# Reading a minibinder's interface with RsfS

The target is ribosomal silencing factor RsfS from a Paracoccaceae bacterium.

Target sequence: MQEKSQKTLSTIRDCLEDNKAFDIIEIDLKGKTEEADFMLIATGSSKTQISAISQKVMIKLKKEKVLSKIEGIDNCDWVLIDAGDVILNLFKKEVRNFYDLEKFWGSSF

Starting minibinder: MEEEEEEEERRRRLLRRFIRYVLDRIAEFYGLSEEEKEEFFEYLVEKFPGVKFSFRALFLIMPEIEEIVAEYKKKKKKKKKQ

Backbone model:
């Protein structure tokens, strides 16, 4: 459970880094909600890069037999990949700044 | 038992705060008044009931939120003319 979510987190983080997503932030959700253990937030430089990263993440999760769901791939302003214990949000910079999820989830509670 | 109930209450409060946070952002971007913000939330819950109980359910609809707001505005126009 915790070991599994850490592996999923590392898989996604490594994929983001390898494909040059930037401003990668990890948020620990344990103790805040039961729905997931970690949230990843990252920025892509273009819709094309966001699409490519998203597809590579989905391929790697499939290889590790992690049940996952993707939303927003048609537009690529905000792609969400729900990997169960880990939720990835991959944004264009402007959209990330607007919603500012790290402000909300990064707060101490 | 008491500890479990306290934790559930905390989770519900956090979810409500998150929903409020997201609604504030939507209202700012799409020009919704405070009254329209509440109406829009009711519209969301009617169409996607899970958003009341899960931040994951809310996240899953966010990539399509522009279309959902547009549908709300169309429905509001019809209701106002009646």
């Amino acid at each position: 459970m915790q070991e599994k979510s850490q592996k999923t987190l590392s898989t996604i983080r490594d994929c983001l880094e390898d494909n040059k997503a930037f401003d990668i932030i990890e948020i620990d959700l344990k103790g805040k909600t039961e729905e997931a253990d970690f949230m990843l937030i990252a920025t892509g430089s273009s819709k094309t890069q966001i699409s490519a990263i998203s597809q590579k993440v989905m391929i790697k999760l499939k290889k590790e037999k992690v049940l996952s769901k993707i939303e927003g791939i048609d537009n690529c302003d905000w792609v969400l990949i729900d990997a169960g214990d880990v939720i990835l949000n991959l944004f264009k910079k402007e959209v990330r700044n607007f919603y500012d999820l790290e402000k909300f989830w990064g707060s101490s509670f | 038992m008491e500890e479990e109930e306290e934790e559930e209450e905390r989770r519900r409060r956090l979810l409500r705060r998150f929903i409020r946070y997201v609604l504030d952002r939507i209202a700012e971007f799409y020009g919704l008044s405070e009254e329209e913000k509440e109406e829009f939330f009711e519209y969301l819950v009617e169409k996607f009931p899970g958003v009341k109980f899960s931040f994951r359910a809310l996240f899953l609809i966010m990539p399509e939120i522009e279309e959902i707001v547009a549908e709300y505005k169309k429905k509001k126009k019809k209701k106002k003319k009646q």

All structures and binding effects here are model predictions, untested at the bench.

## Round 1

Would discarding the design with Arg11→Phe, Leu14→Asn and Phe55→Trp mean missing a better binder?

Result: No, predicted binding is about the same. Phe11 trades a salt bridge with the target's Glu34 for packing along that loop. Asn14 gives up the target's Phe104 and Trp105 but hydrogen-bonds to its Lys32 backbone, while Trp55 stays against its Trp105. Gains and losses may cancel, and the starting design remains the running best.

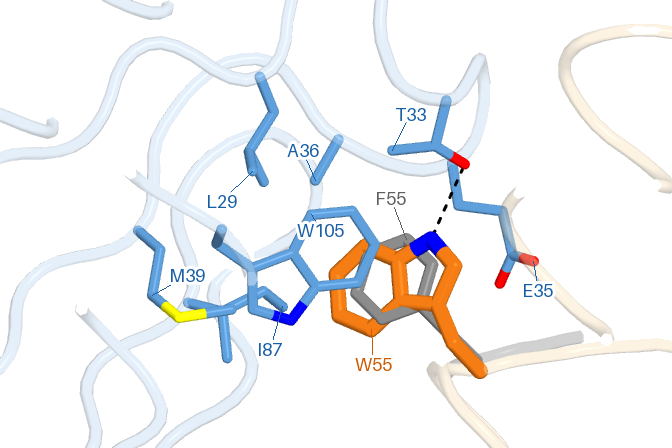
Phe55→Trp near the target's Glu35, Met39 and Trp105, with the old side chain gray, the new one orange and target residues blue. The close-ups each come from a single predicted structure, whose polar contacts are dashed; the text goes by what most predictions agree on, which may be fewer bonds.

## Round 2

Following Glu7→Lys, Leu60→Tyr and Pro63→Lys, how does the binder compare with the running best?

Result: It is predicted to bind better, and all three replacements carry forward. The pose shifts. Lys7 reaches the target's Glu34, and Tyr60 hydrogen-bonds to its Glu71, which leucine only grazed. Lys63 leaves proline's spot beside Glu71 and brushes the target's Trp78. Added positive charge plausibly suits this acidic surface, though no single replacement can take the credit.

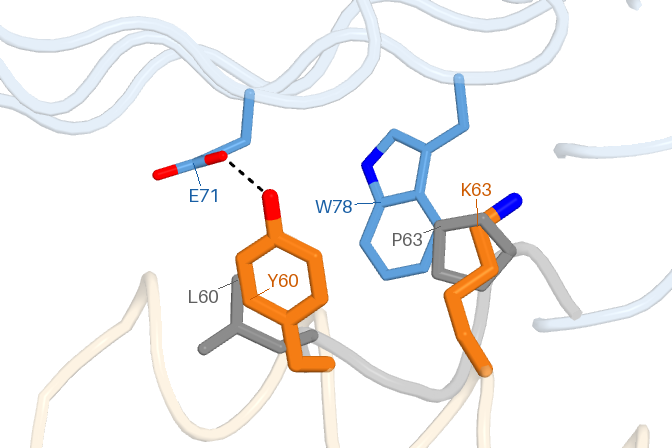
Leu60→Tyr and Pro63→Lys near the target's Glu71 and Trp78, with the old binder laid onto the new pose.

## Round 3

Do Tyr21→His, Phe59→Tyr and Met62→Ala leave binding intact?

Result: Yes, and predicted binding improves greatly, making this the running best. His21 keeps tyrosine's hydrogen bond to the target's Asp100 backbone and adds one to its Tyr99 backbone. Tyr59 gains a bond to the backbone of the target's Trp78. Ala62 still touches Trp78 and Tyr99, and its small size may let the helices settle closer, as the binder's Val22 now meets Tyr99 too.

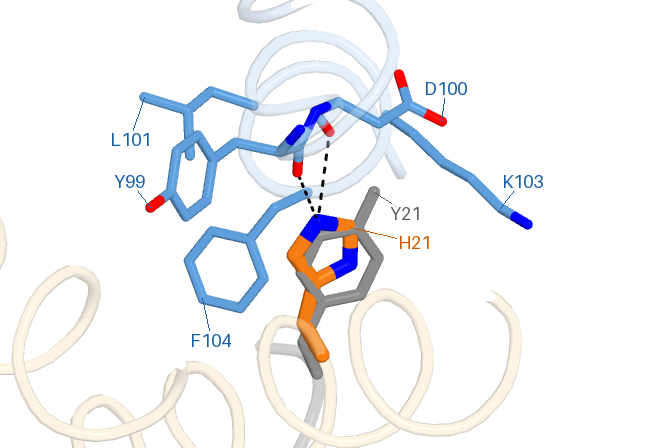
Tyr21→His beside the target's Tyr99, Asp100 and Phe104.

## Round 4

Weaker or stronger: the binder with Arg17→Pro, Phe18→Trp and Arg25→Asp?

Result: Far weaker in the prediction, with no reliable bound arrangement to inspect, so the running best stands. Previously, Arg17 and Phe18 lay against the target's Phe104, and Arg25 bonded to its Asn97 and Phe98 backbone. Proline could disrupt the first helix, tryptophan could crowd the interface, and aspartate could repel the target's Asp100.

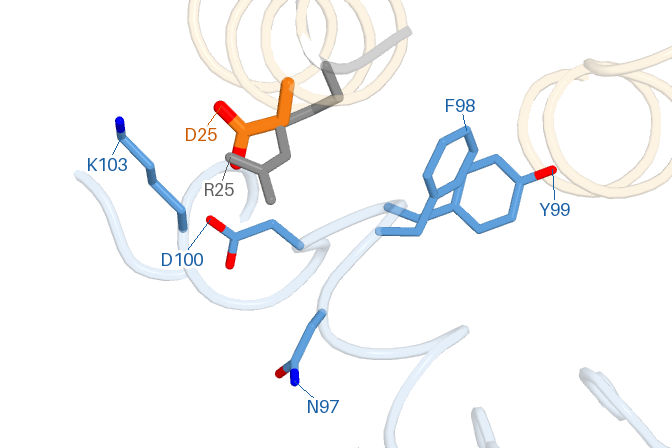
Arg25→Asp near the target's Asn97, Phe98 and Asp100, with the variant laid onto the earlier pose.

## Round 5

If we set aside Arg11→Asn, Arg17→Leu and Phe29→His, do we miss a better binder?

Result: No, computed binding is similar, and the running best stays. Asn11 turns a salt bridge with the target's Glu35 into a hydrogen bond, while the binder's Lys7 takes over the charge pairing. Leu17 keeps the target's Phe104 but loses its Phe109, and His29 rests on its Phe98 as phenylalanine did.

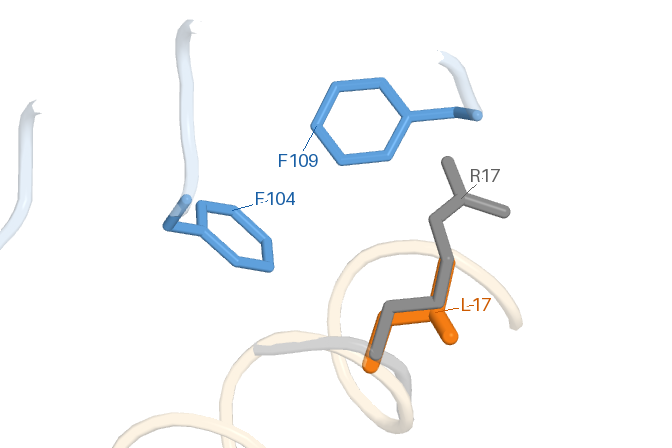
Arg17→Leu beside the target's Phe104 and Phe109.

## Round 6

After His21→Val, Arg56→Tyr and Ala62→Leu, where does the binder stand against the running best?

Result: It is predicted to bind much worse and is set aside. Valine's side chain cannot make histidine's hydrogen bonds to the target's Tyr99 and Asp100 backbone. Tyr56 loses arginine's salt bridge with the target's Glu71. Leu62 touches the same residues as alanine, but its bulk may be what pulls the binder's Val22 away from Tyr99.

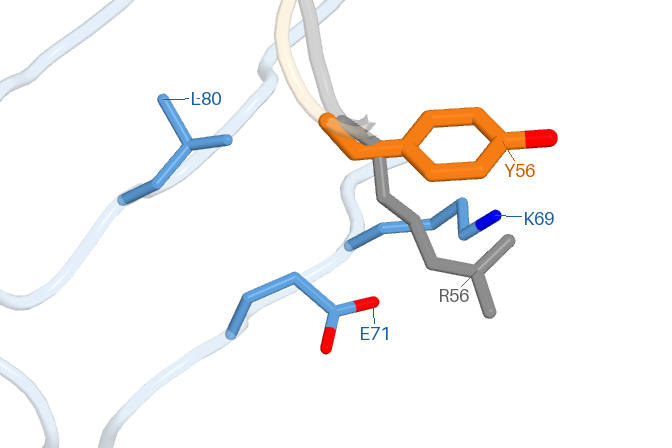
Arg56→Tyr near the target's Lys69, Glu71 and Leu80.

## Round 7

Does binding survive Arg10→Ala, Arg25→Ile and Arg56→Glu?

Result: Predicted binding is badly impaired, and none is kept. No trustworthy pose emerges, so only the old contacts offer clues. Arg10 and Arg56 paired with the target's Glu34 and Glu71, and Arg25 bonded to its backbone. The replacements cannot reproduce these interactions, and Glu56 would probably face a like charge.

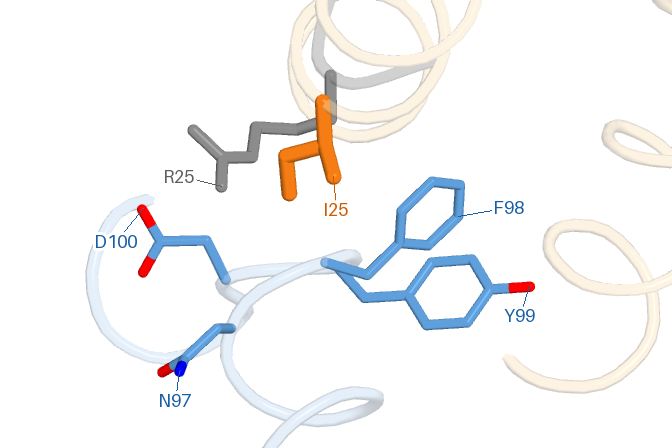
Arg25→Ile near the target's Asn97, Phe98 and Asp100, with the variant laid onto the earlier pose.

## Round 8

Stronger or weaker with Arg25→Gln, Ile26→Ala and Arg56→Ser?

Result: Stronger, as modelled, and this becomes the running best. Gln25 keeps the hydrogen bond to the target's Phe98 backbone, though not the one to Asn97. Ala26 largely withdraws from Phe98, and Ser56 swaps the salt bridge with the target's Glu71 for a hydrogen bond. Neither arginine appears essential when a hydrogen-bond donor takes over, but the contacts do not clearly explain the gain.

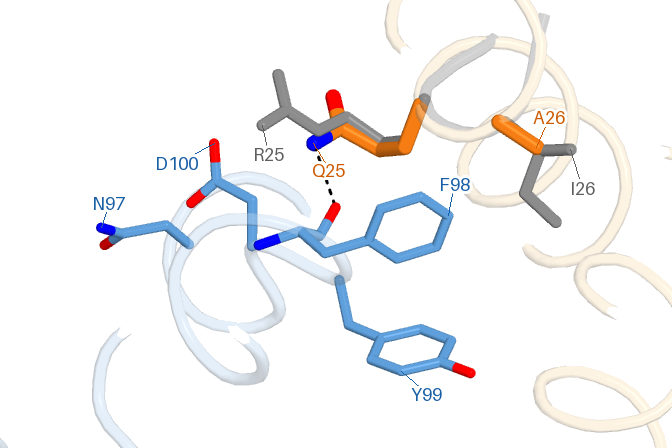
Arg25→Gln and Ile26→Ala beside the target's Asn97, Phe98 and Tyr99.

## Round 9

Would passing over Arg10→Lys, Leu14→Ile and Arg17→Leu cost us a better binder?

Result: No, expected binding is about level, so nothing carries forward. Lys10 loses the salt bridge with the target's Glu34. Ile14 keeps the target's Phe104 while exchanging Trp105 and Phe109 for Thr33. Leu17 covers Phe104 and Phe109 as arginine did, suggesting that this position contributes packing more than charge.

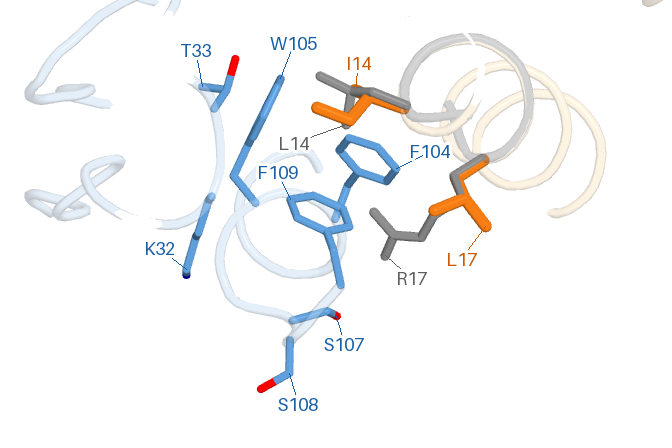
Leu14→Ile and Arg17→Leu near the target's Thr33, Phe104 and Phe109.

## Round 10

With Leu14→Lys, Phe18→Trp and Lys63→Gln, how does the binder measure up to the running best?

Result: Predicted binding is far worse, and the replacements are dropped. Lys14 abandons the target's Phe104, Trp105 and Phe109 for its Thr33 and Glu35. Gln63 loses the salt bridge that lysine had come to make with the target's Asp77. Trp18 adds contact with the target's Trp78, yet both designs containing it fare badly, which hints at crowding.

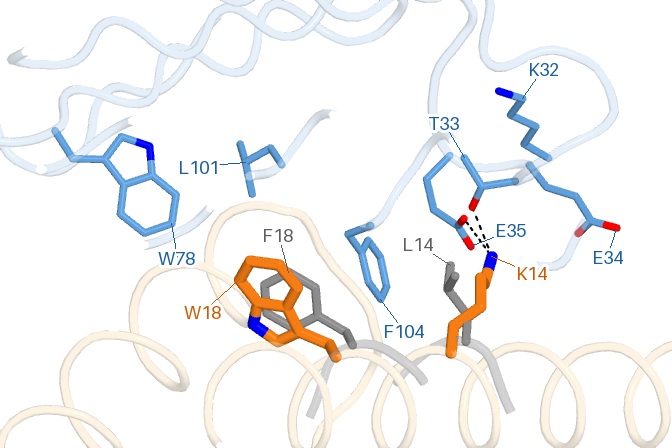
Leu14→Lys and Phe18→Trp near the target's Glu35, Trp78 and Phe104.

## Round 11

Is binding preserved with Arg11→Asn, Leu14→Ile and Tyr59→Phe?

Result: Yes, it is essentially untouched in the prediction, and the running best holds. Asn11 again hydrogen-bonds to the target's Glu35, and Ile14 sits on its Thr33 and Phe104. Phe59 loses the bond to the target's Trp78 backbone but still packs against Trp78 and Leu80, so the hydroxyl seems dispensable.

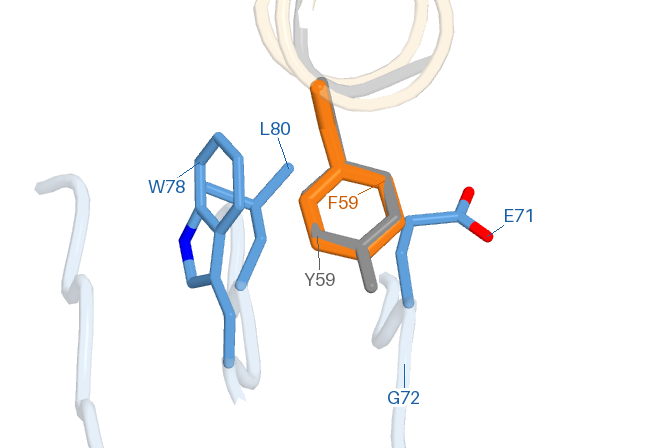
Tyr59→Phe beside the target's Glu71, Trp78 and Leu80.

## Round 12

Do Glu9→Ala, Leu14→Ile and Tyr59→Phe make a weaker binder or a stronger one?

Result: Neither, by prediction, so the running best is unchanged. Position 9 has no lasting contact with the target before or after. Ile14 retains the target's Phe104 and Phe109, and Phe59 again packs on its Trp78 without the hydrogen bond. This further suggests that round 3's gain owed little to that hydroxyl.

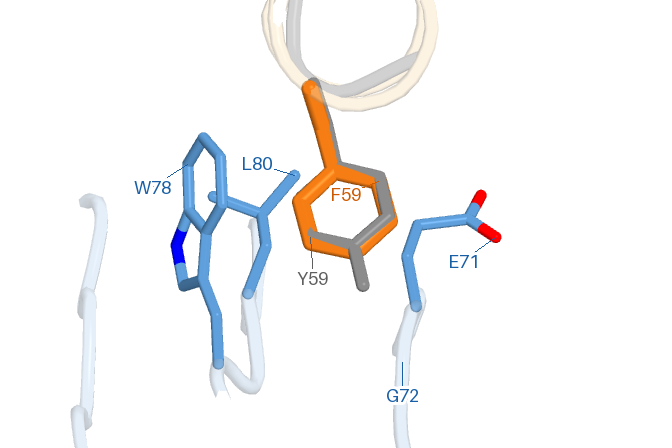
Tyr59→Phe among the target's Glu71, Gly72, Trp78 and Leu80.

## Round 13

Would leaving out Lys7→Tyr, Phe55→Met and Tyr59→Gln mean overlooking a better binder?

Result: No, modelled binding is comparable, and none is adopted. Tyr7 stays on the target's Glu34 and adds a hydrogen bond to its Glu35. Met55 covers less than phenylalanine but keeps the target's hydrophobic Met39, Ile87 and Trp105. Gln59 preserves both packing and the backbone bond at the target's Trp78, so a ring looks optional at either position.

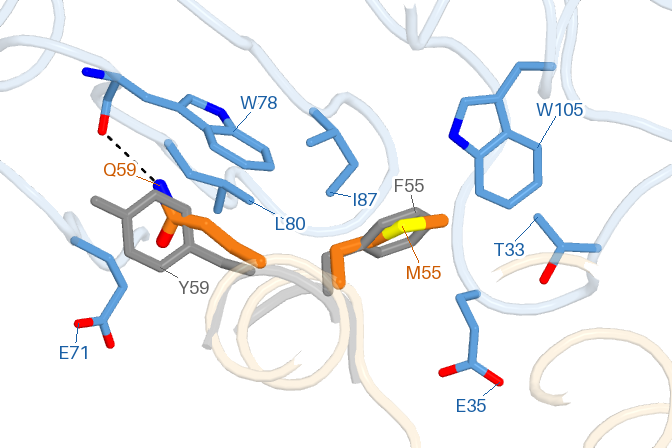
Phe55→Met and Tyr59→Gln near the target's Trp78, Leu80, Ile87 and Trp105.

## Round 14

Following Leu14→Met, Arg17→Pro and Phe53→Tyr, how does binding compare with the running best?

Result: It is predicted to be much worse, so the design is discarded. Met14 keeps only the target's Trp105, Pro17 loses its Phe109, and Tyr53 scarcely reaches its Glu35. Proline lacks the backbone NH that a helix needs, and distortion could explain why the binder's neighboring Phe18 also leaves the target's Leu101.

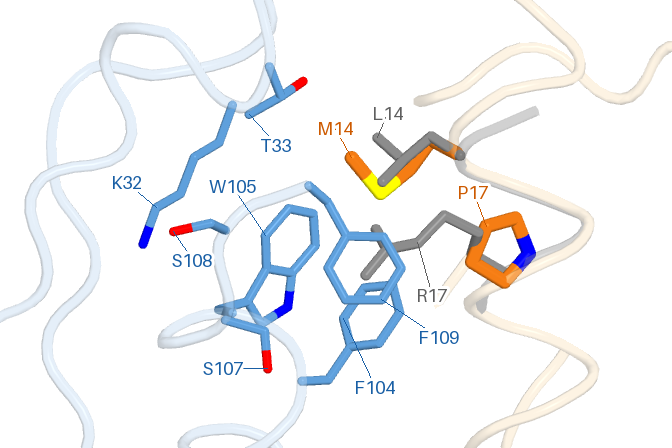
Leu14→Met and Arg17→Pro near the target's Phe104, Trp105 and Phe109.

## Round 15

Do Arg17→Glu, Phe53→Met and Lys63→Arg leave binding intact?

Result: Yes, computed binding hardly moves, and the running best remains. Glu17 still lies against the target's Phe104 despite the charge reversal, while Met53 mostly lets go of its Glu35. Arg63 maintains the salt bridge with the target's Asp77 and adds packing on its Trp78, so either basic residue seems to serve.

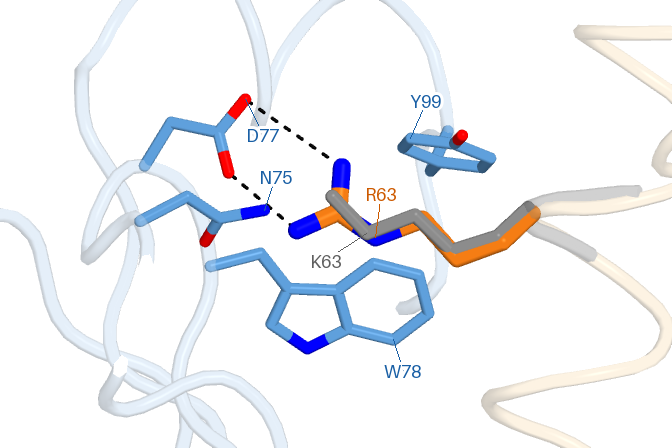
Lys63→Arg beside the target's Asp77 and Trp78.

## Round 16

Weaker or stronger: the binder carrying Phe29→Tyr, Phe53→Trp and Tyr59→Arg?

Result: Neither, according to the model, and they are not carried forward. The new rings at 29 and 53 keep the old contacts with the target's Phe98 and Glu35, respectively. Arg59 reproduces tyrosine's packing and its bond to the target's Trp78 backbone. The binder's Tyr60 loses the target's Glu71 with no evident net cost.

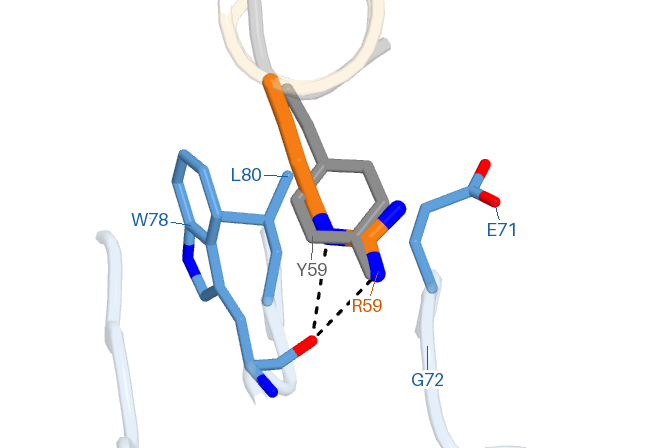
Tyr59→Arg beside the target's Glu71, Trp78 and Leu80.

## Round 17

Would dropping Ser56→Thr, Ala62→Val and Glu66→Lys mean missing a better binder?

Result: No, predicted binding falls sharply, and they are dropped. Thr56 loses serine's hydrogen bond to the target's Glu71, and Lys66 leaves its Phe98. Val62 reaches nothing beyond alanine's partners, the target's Trp78 and Tyr99. As with leucine, the extra bulk may fit poorly, and valine is also less suited to a helix.

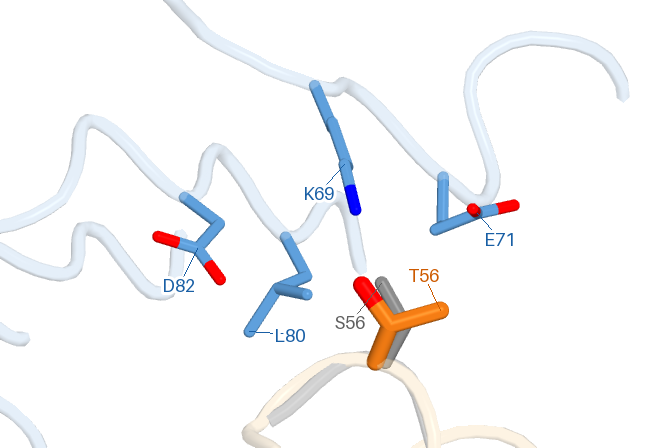
Ser56→Thr near the target's Lys69, Glu71 and Asp82.

## Round 18

After Arg10→Tyr, Gln25→Met and Phe55→Met, how does the binder compare with the running best?

Result: It is expected to bind far worse and is not kept. The pose shifts, with Tyr10 landing on the target's Glu71 instead of pairing with its Glu34. Met25 loses the bond to the target's Phe98 backbone, and Met55 makes no stable contact. Since round 13 tolerated Met55, the other replacements or the combination are likelier causes.

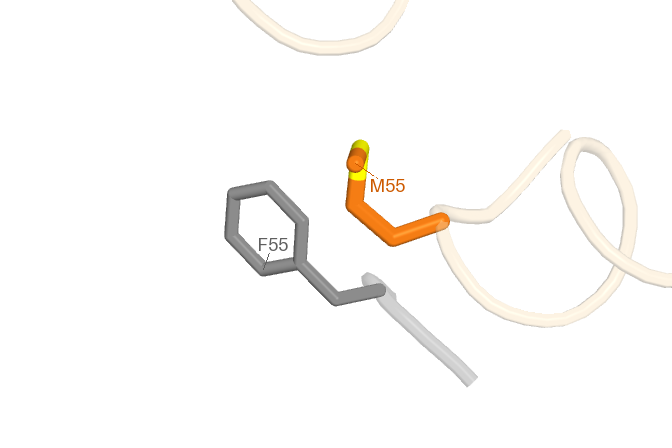
Phe55→Met with the old binder laid onto the new pose and no target residue near enough to draw.

## What RsfS wants from a binder

The best design overall comes from round 8. It combines the replacements from rounds 2, 3 and 8, has a confidently modelled interface, and is predicted to bind far better than the start.

Final sequence: MEEEEEKEERRRRLLRRFIRHVLDQAAEFYGLSEEEKEEFFEYLVEKFPGVKFSFSALYYIAKEIEEIVAEYKKKKKKKKKQ

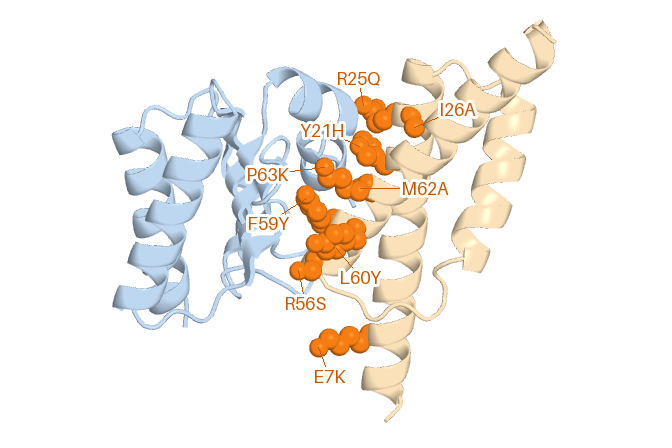
The final complex, with the target pale blue, the binder pale orange and side chains that differ from the start as orange spheres.

Because replacements came in groups, these preferences are inferences. The predictions favor hydrophobic packing at the center: the binder's Phe18 against the target's Leu101 and Phe104, leucine or isoleucine at binder position 14, and a large nonpolar side chain at 55 against the target's Met39, Ile87 and Trp105. Position 59 accepts varied long or aromatic side chains that lie along the target's Trp78 and Leu80, while 62 does best as a small alanine.

They also favor hydrogen-bond donors: histidine at binder position 21 and glutamine at 25 for the target's backbone from Phe98 to Asp100, and serine at 56 for its Glu71. Lysine or arginine at 63 suits the target's Asp77. Basic residues at 7, 10 and 11 complement its Glu34 and Glu35, although each can be exchanged.

The predictions argue against proline at binder position 17, tryptophan at 18, leucine or valine at 62, and side chains that cannot donate a hydrogen bond at 21, 25 or 56.